Scientist: The target is a thiamine-binding protein domain-containing protein, possibly just one domain of it, and the binder is a nanobody, numbered sequentially along its chain.

Target: MVLLEFSMSPLGKSESVGKYVARSLDIVDKSGVAYRLNPMGTVLEGEWHDVMAVVEQCYARMKKDCNRISCSIKIDYRKGHSGRLSSKVQSVERRLKRSVRT

Starting nanobody: QVQLQESGGGLVQPGGSLRLSCAASGTFSNILLMGWYRQAPGKERELVASIISTGRAKYAESVEGRFTISRDNVKNTLYLQMNSLKPEDTAMYYCRDFVSDSWGQGTQVTVSS

This is the structural model for those sequences.
Amino acid sequence: MVLLEFSMSPLGKSESVGKYVARSLDIVDKSGVAYRLNPMGTVLEGEWHDVMAVVEQCYARMKKDCNRISCSIKIDYRKGHSGRLSSKVQSVERRLKRSVRT
Amino acid sequence: QVQLQESGGGLVQPGGSLRLSCAASGTFSNILLMGWYRQAPGKERELVASIISTGRAKYAESVEGRFTISRDNVKNTLYLQMNSLKPEDTAMYYCRDFVSDSWGQGTQVTVSS
């Protein structure tokens, strides 16, 4: 299991890229891969092949009508760990002794 | 372009089973996310199940536990095994490829007592 955070957007489009991001989020949601949205991107948790297939799907769809694409990917692997979408937040909350918004 | 052809629909009694197939053909490609939708008369088309190329699937709550989506990436074929069918499952069933945004013409499933 890995955490993969990615941000994918077209370059050279109008000020709003919202429709392109929304199409990517629809793909992420329908993939069945565990995910969490944040303001700067999307975090996936799954097996390497699953998370990479989701990113590839988002790219393949965006490439059909976008001439230039910027994508950042960050991967965090920790042997023997899963359920980390929530446990990272819970670890911070224990240290702070309060809830945080995510 | 990707061409999609559904088959396997028909008339079945409640509690029965059907298996739908969707053959994908054309000049593409990595068909990564595919899904089955259904549309009953007078209703909007709704997602039933979806699957990525690795085999991970997602189901609508109304069909979970009864339907199984699967795919054969070598044959570019998508399947929907439908068990424990109910009259509420009566609809036209459509296959979709999310990359090309292509739809098949549909196959009718009718569940009646």
């Amino acid at each position: 299991m890995v955490l993969l955070e990615f941000s994918m957007s077209p370059l050279g489009k109008s000020e709003s890229v919202g429709k392109y991001v929304a199409r990517s989020l629809d793909i992420v949601d329908k993939s069945g891969v565990a995910y969490r949205l944040n303001p700067m991107g999307t975090v996936l948790e799954g097996e390497w092949h699953d998370v990479m297939a989701v990113v590839e799907q988002c790219y393949a769809r965006m490439k059909k009508d976008c001439n230039r694409i910027s994508c950042s990917i960050k991967i965090d692997y920790r042997k023997g760990h899963s359920g980390r979408l929530s446990s990272k937040v819970q670890s911070v909350e224990r240290r702070l002794k309060r809830s945080v918004r995510t | 372009q990707v061409q999609l052809q559904e088959s396997g629909g028909g008339l079945v009694q409640p509690g029965g089973s059907l298996r739908l197939s969707c053959a994908a053909s054309g000049t593409f490609s990595n068909i990564l996310l595919m899904g089955w939708y259904r549309q009953a008369p007078g209703k909007e088309r709704e997602l039933v199940a979806s699957i990525i190329s690795t085999g991970r699937a997602k189901y609508a709550e109304s069909v979970e536990g009864r339907f199984t989506i699967s795919r054969d990436n070598v044959k570019n074929t998508l399947y929907l095994q439908m068990n424990s069918l109910k009259p509420e499952d009566t609809a036209m069933y459509y296959c979709r490829d999310f990359v090309s945004d292509s739809w098949g013409q549909g196959t009718q499933v009718t569940v009646s007592s």

Where is the site?

Colleague: It is mostly helical, covering target residues between D26 and V33 and between H49 and K64. The structures and effects on binding all come from computation, not experiment.

Scientist: Take F98V/V99Q in the binder's CDR3. F98 rests against target K30, and V99 against A60.

Colleague: Predicted affinity falls sharply, and the mutant has no reliable pose. Losing the ring beside K30 or crowding A60 could be responsible.

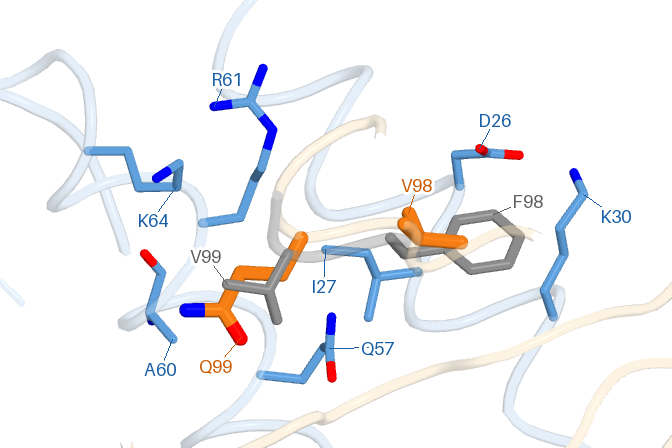
F98V/V99Q overlaid on the parent's pose near K30 and A60, with old side chains gray, new ones orange and target residues blue. Here and below, any dashes link polar atoms that lie close in one sampled model; the discussion ignores those that don't recur across predictions.

Scientist: What about S53R/S100N? S53 in CDR2 only grazes target A53, as S100 in CDR3 does K64.

Colleague: It scores level with the parent, which stays. R53 forms a salt bridge with E56 and N100 hydrogen-bonds to K64, but such exposed pairings may barely repay the water they displace.

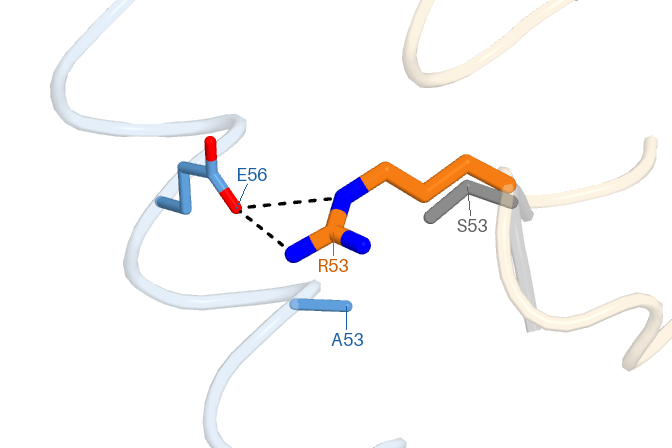
S53R with target A53 and E56.

Scientist: And S50P/A57T in CDR2? S50 touches target K30 and hydrogen-bonds to its backbone, while A57 brushes G32.

Colleague: That underperforms badly in silico, with no dependable pose. Proline cannot donate a hydrogen bond and may distort the strand, though its effect isn't separated from the threonine's.

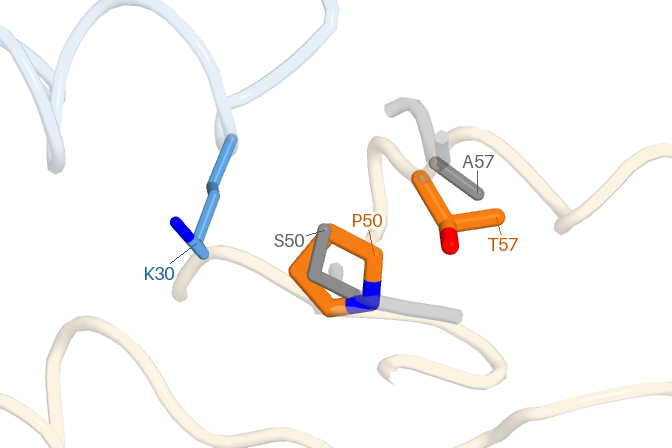
S50P/A57T with target K30.

Scientist: Suppose the only swap is V99T, at the valine lying against target A60.

Colleague: Predicted affinity rises greatly, and this becomes the parent. T99 keeps the A60 contact and adds a hydrogen bond to Q57. Threonine has nearly valine's shape, so its hydroxyl probably gains a partner without needing more room.

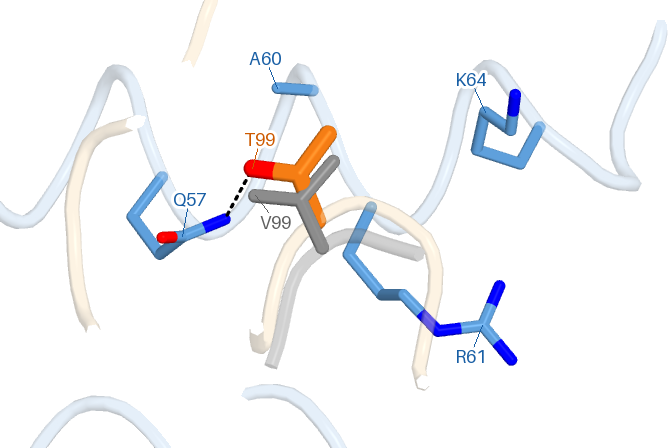
V99T with target Q57, A60, R61 and K64.

Scientist: How does N30S/T99V fare? Binder N30 in CDR1 skims target A60, and T99 has that bond to Q57.

Colleague: It scores far below the parent. S30 makes no lasting contact. V99 touches A60 and bonds to R61 through backbone, but the Q57 bond is gone, and binder L33 also loses Q57. That fits the hydroxyl mattering, although N30S may contribute.

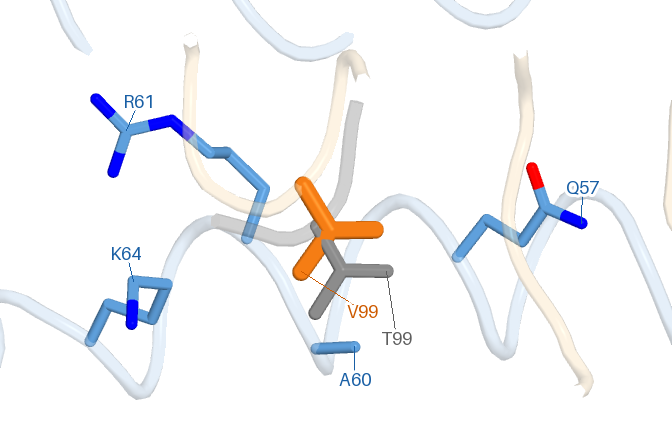
T99V with target Q57, A60, R61 and K64.

Scientist: Consider F98Y/S100D. F98 sits against target K30, and S100 hardly reaches K64.

Colleague: This outperforms the parent in silico and replaces it. Y98 keeps the K30 contact, and D100 forms a salt bridge with K64. Binder I52 also shifts from S31 and D50 to A53 and V54. Pairing opposite charges while keeping the ring is a plausible reason, but neither swap can claim sole credit.

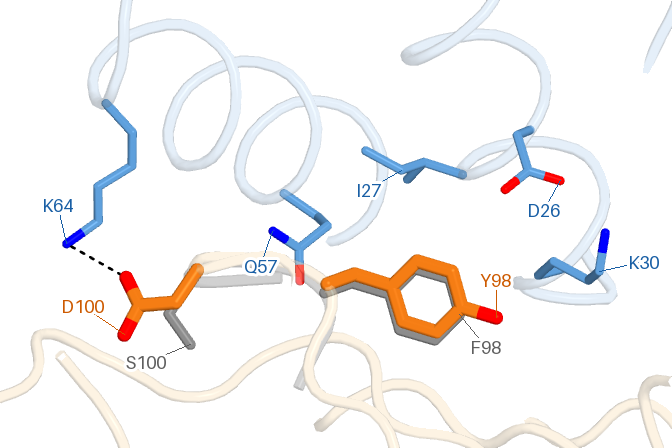
F98Y/S100D with target D26, I27, K30, Q57 and K64.

Scientist: What happens with T54G/T99Y? T54 in CDR2 touches target H49 and hydrogen-bonds to D50, while T99 holds Q57 and A60.

Colleague: Predicted affinity falls. G54 scarcely meets the target, and Y99 lies against A60 and K64 without bonding to Q57. Binder L32 and Y98 pick up contacts with Q57, but these apparently don't make up for the lost threonine bonds.

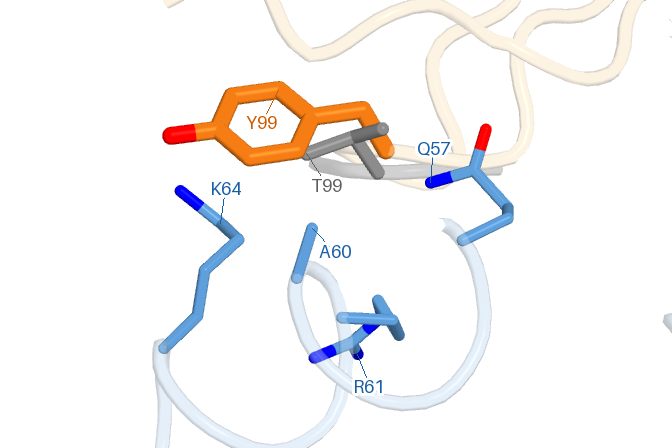
T99Y with target Q57, A60, R61 and K64.

Scientist: And T54N/T99V, replacing those same threonines that bond to D50 and Q57?

Colleague: The mutant scores far below the parent. N54 still touches H49 and bonds to D50, whereas V99 only brushes Q57, R61 and K64. Since position 54 keeps its bond, suspicion falls mainly on the valine.

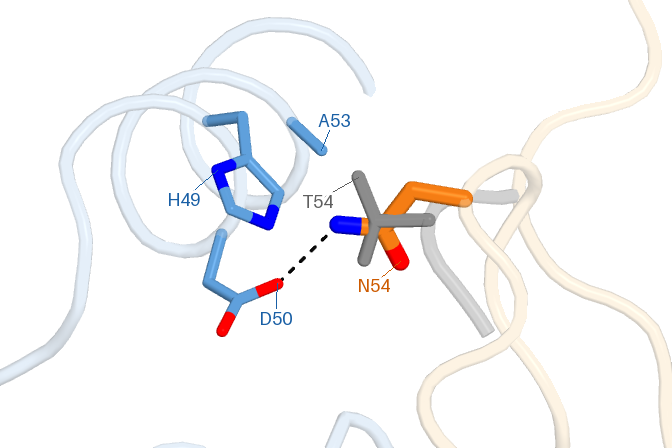
T54N with target H49, D50 and A53.

Scientist: Try L33F/Y98E. L33 in CDR1 nestles against target I27, K30 and Q57, with a backbone hydrogen bond to Q57. Y98 rests on K30.

Colleague: It underperforms heavily in silico. E98 makes a salt bridge with K30, and framework Y37 bonds to that lysine too. F33 keeps leucine's neighbours and adds S31, but loses the backbone bond. Perhaps the larger residue displaces the loop, or K30's long hydrocarbon stem is better served by a ring at 98 than by a charge.

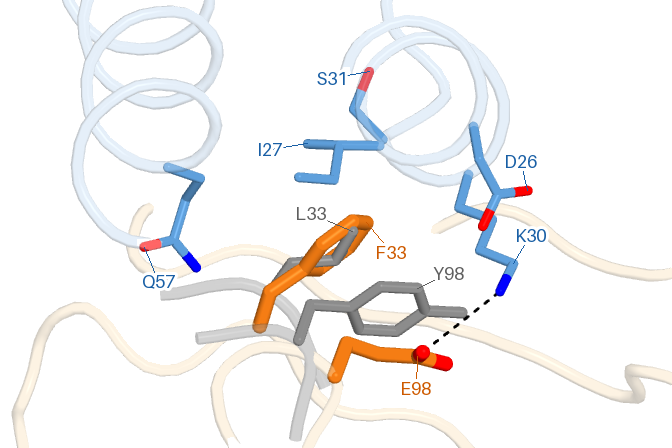
L33F/Y98E with target D26, I27, K30, S31 and Q57.

Scientist: What of S50A/I52V in CDR2? S50 bonds to the backbone of target K30, and I52 meets A53 and V54.

Colleague: Predicted affinity is essentially unchanged, so the parent stays. Binder A50 touches K30 without the bond, and V52 moves to S31. The serine's bond looks dispensable, unless new contacts elsewhere, such as Y98 with Q57, compensate.

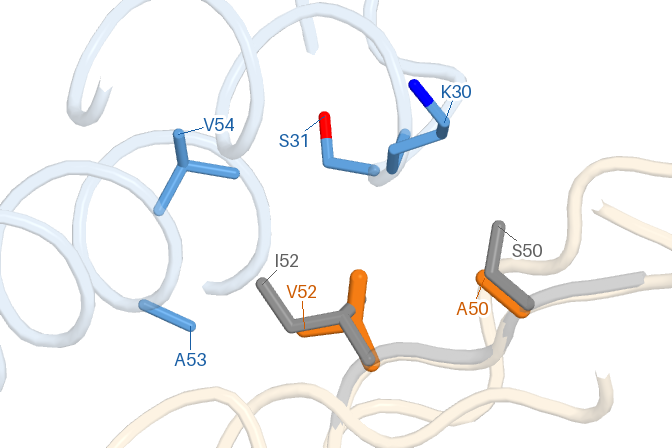
S50A/I52V with target K30, S31, A53 and V54.

Scientist: How about L32Y/L33Y in CDR1? L32 lies along target E56 and Q57, and L33 among I27, K30 and Q57.

Colleague: It scores far below the parent, and no convincing pose emerges. Adjacent tyrosines may be too bulky to fit against the helices.

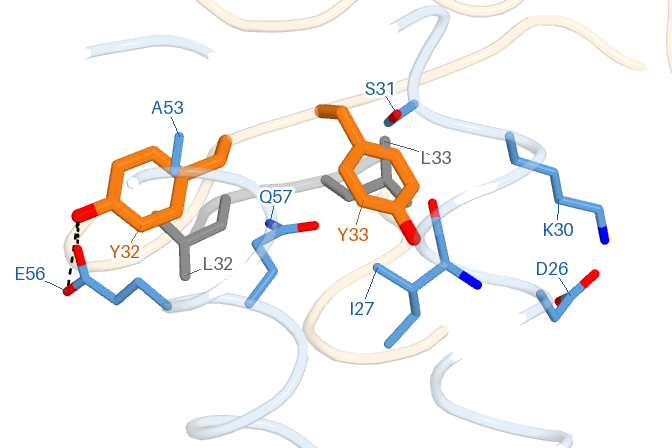
L32Y/L33Y with target D26, I27, K30, S31, A53, E56 and Q57.

Scientist: Take R56Y/T99A. R56 in CDR2 covers target G32 and V33 and forms a salt bridge with D50. T99 bonds to Q57.

Colleague: This underperforms the parent in silico. Y56 keeps the same neighbours and bonds to the backbone of G32, but cannot pair charges with D50. A99 makes only glancing contact. Either the lost bridge or the lost hydroxyl could explain the drop.

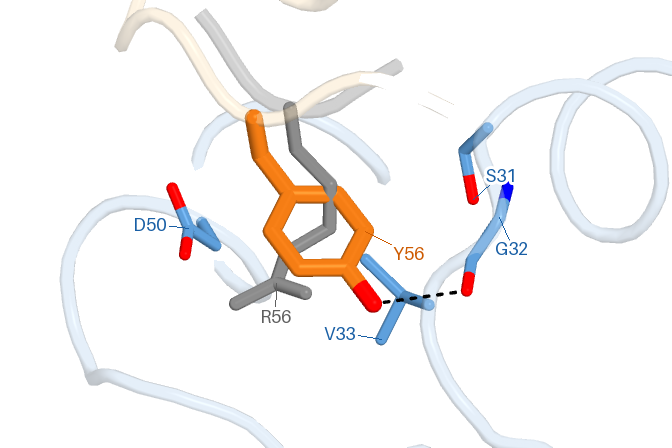
R56Y with target S31, G32, V33 and D50.

Scientist: And L33I/D101A? L33 touches target I27, K30 and Q57, while D101 in CDR3 just grazes R61.

Colleague: Predicted affinity falls steeply. I33 keeps Q57 and the backbone bond but loses I27 and K30, and A101 has no stable contact. Binder R96 also loses its salt bridge to D26. Isoleucine branches closer to the backbone and may lack leucine's reach, though removing the aspartate could matter too.

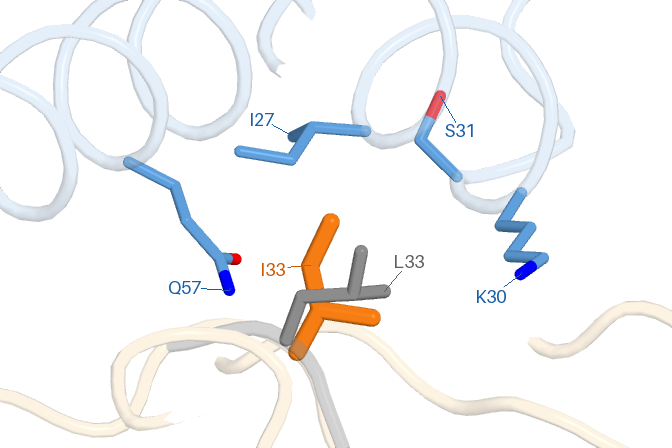
L33I with target I27, K30, S31 and Q57.

Scientist: What does A57T/T99K do? Binder A57 brushes target G32, and T99 engages Q57 and A60.

Colleague: It scores far below the parent. T57 still only brushes G32, while K99 loses the Q57 bond and settles firmly against nothing. A positive charge near target R61 and K64 is probably unwelcome as well.

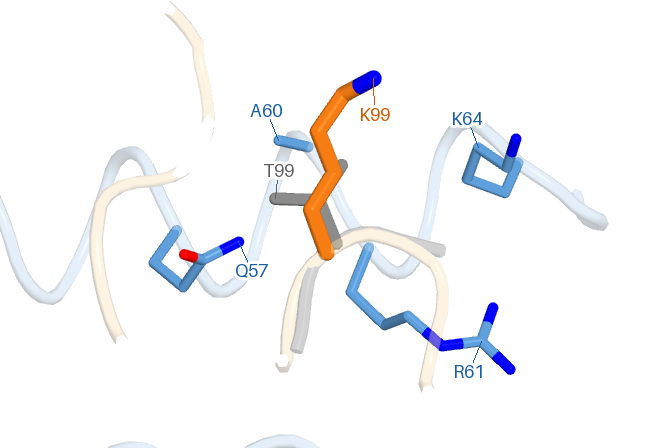
T99K with target Q57, A60, R61 and K64.

Scientist: Consider S50K/R56N. S50 bonds to the backbone of target K30, and R56 pairs with D50.

Colleague: Predicted affinity falls a long way, and the pose is uncertain. A lysine could crowd and repel K30, and asparagine cannot supply arginine's charge.

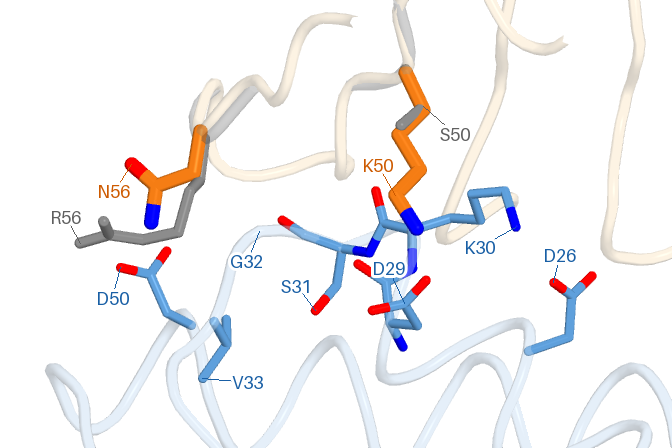
S50K/R56N overlaid on the parent's pose, with target K30, D50 and nearby residues.

Scientist: And S50K/D101Q? That replaces the same serine beside K30, plus the aspartate skimming R61.

Colleague: It also underperforms severely in silico, without a trustworthy pose. Since R56 is intact here, the shared lysine is the likelier culprit, though it never appears alone.

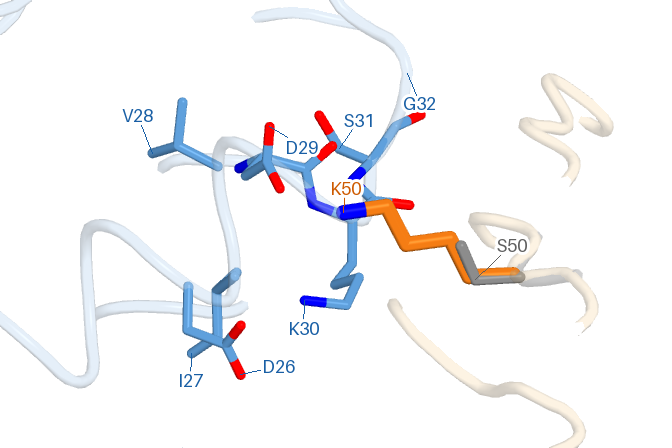
S50K overlaid on the parent's pose, with target D26 through G32.

Scientist: What about L32I/I52L? L32 contacts target E56 and Q57, and I52 contacts A53 and V54.

Colleague: Predicted affinity rises, making this the parent. I32 keeps its contacts and adds A53, while L52 lies against S31 and V54. Binder K58 gains G32, and Y98 gains Q57. Both swaps move a branch without changing size, so together they probably refine the fit.

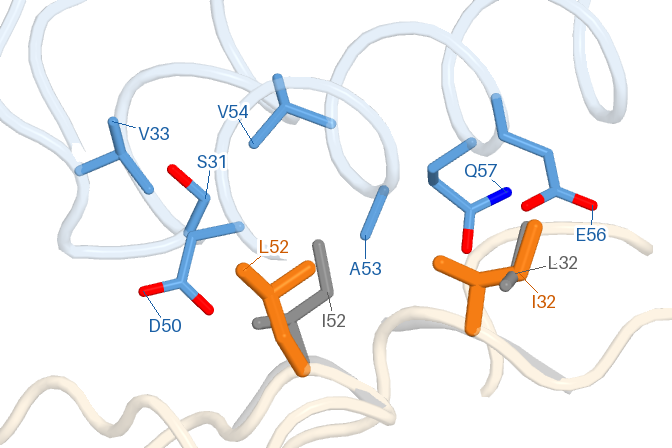
L32I/I52L with target S31, V33, D50, A53, V54, E56 and Q57.

Scientist: Which design is best overall?

Colleague: That one, carrying L32I/I52L/F98Y/V99T/S100D. It scores far above the start, and its modelled interface is confident.

Final nanobody: QVQLQESGGGLVQPGGSLRLSCAASGTFSNIILMGWYRQAPGKERELVASILSTGRAKYAESVEGRFTISRDNVKNTLYLQMNSLKPEDTAMYYCRDYTDDSWGQGTQVTVSS

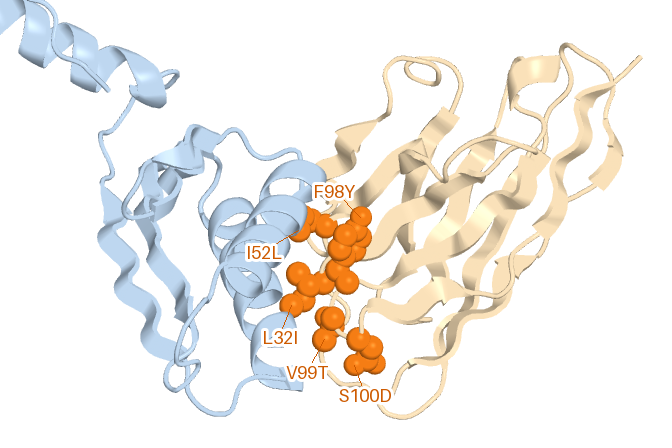
The final complex, with the target pale blue, the binder pale orange and side chains that differ from the start as orange spheres.

Scientist: So what does this target want from a binder?

Colleague: The predictions favor close-fitting side chains around target K30 and Q57. The clearest preference is threonine at binder position 99, bonding to Q57 while touching A60. The other evidence comes from paired swaps. It favors leucine at 33, an aromatic ring at 98, a small serine or alanine at 50, and branched aliphatic residues at 32 and 52, best as I32 with L52.

Around that core, the best design matches charges, pairing binder R56 with D50, K58 with D29, R96 with D26 and D100 with K64. T54 also bonds to D50, and D101 lies against R61. K58 and R96 are never varied, so their importance is untested.

The predictions argue against replacing T99, putting aromatic bulk at 32 and 33, proline or lysine at 50, or glutamate in place of the ring at 98. An added salt bridge is no guarantee of higher predicted affinity, especially when it costs a well-fitted contact.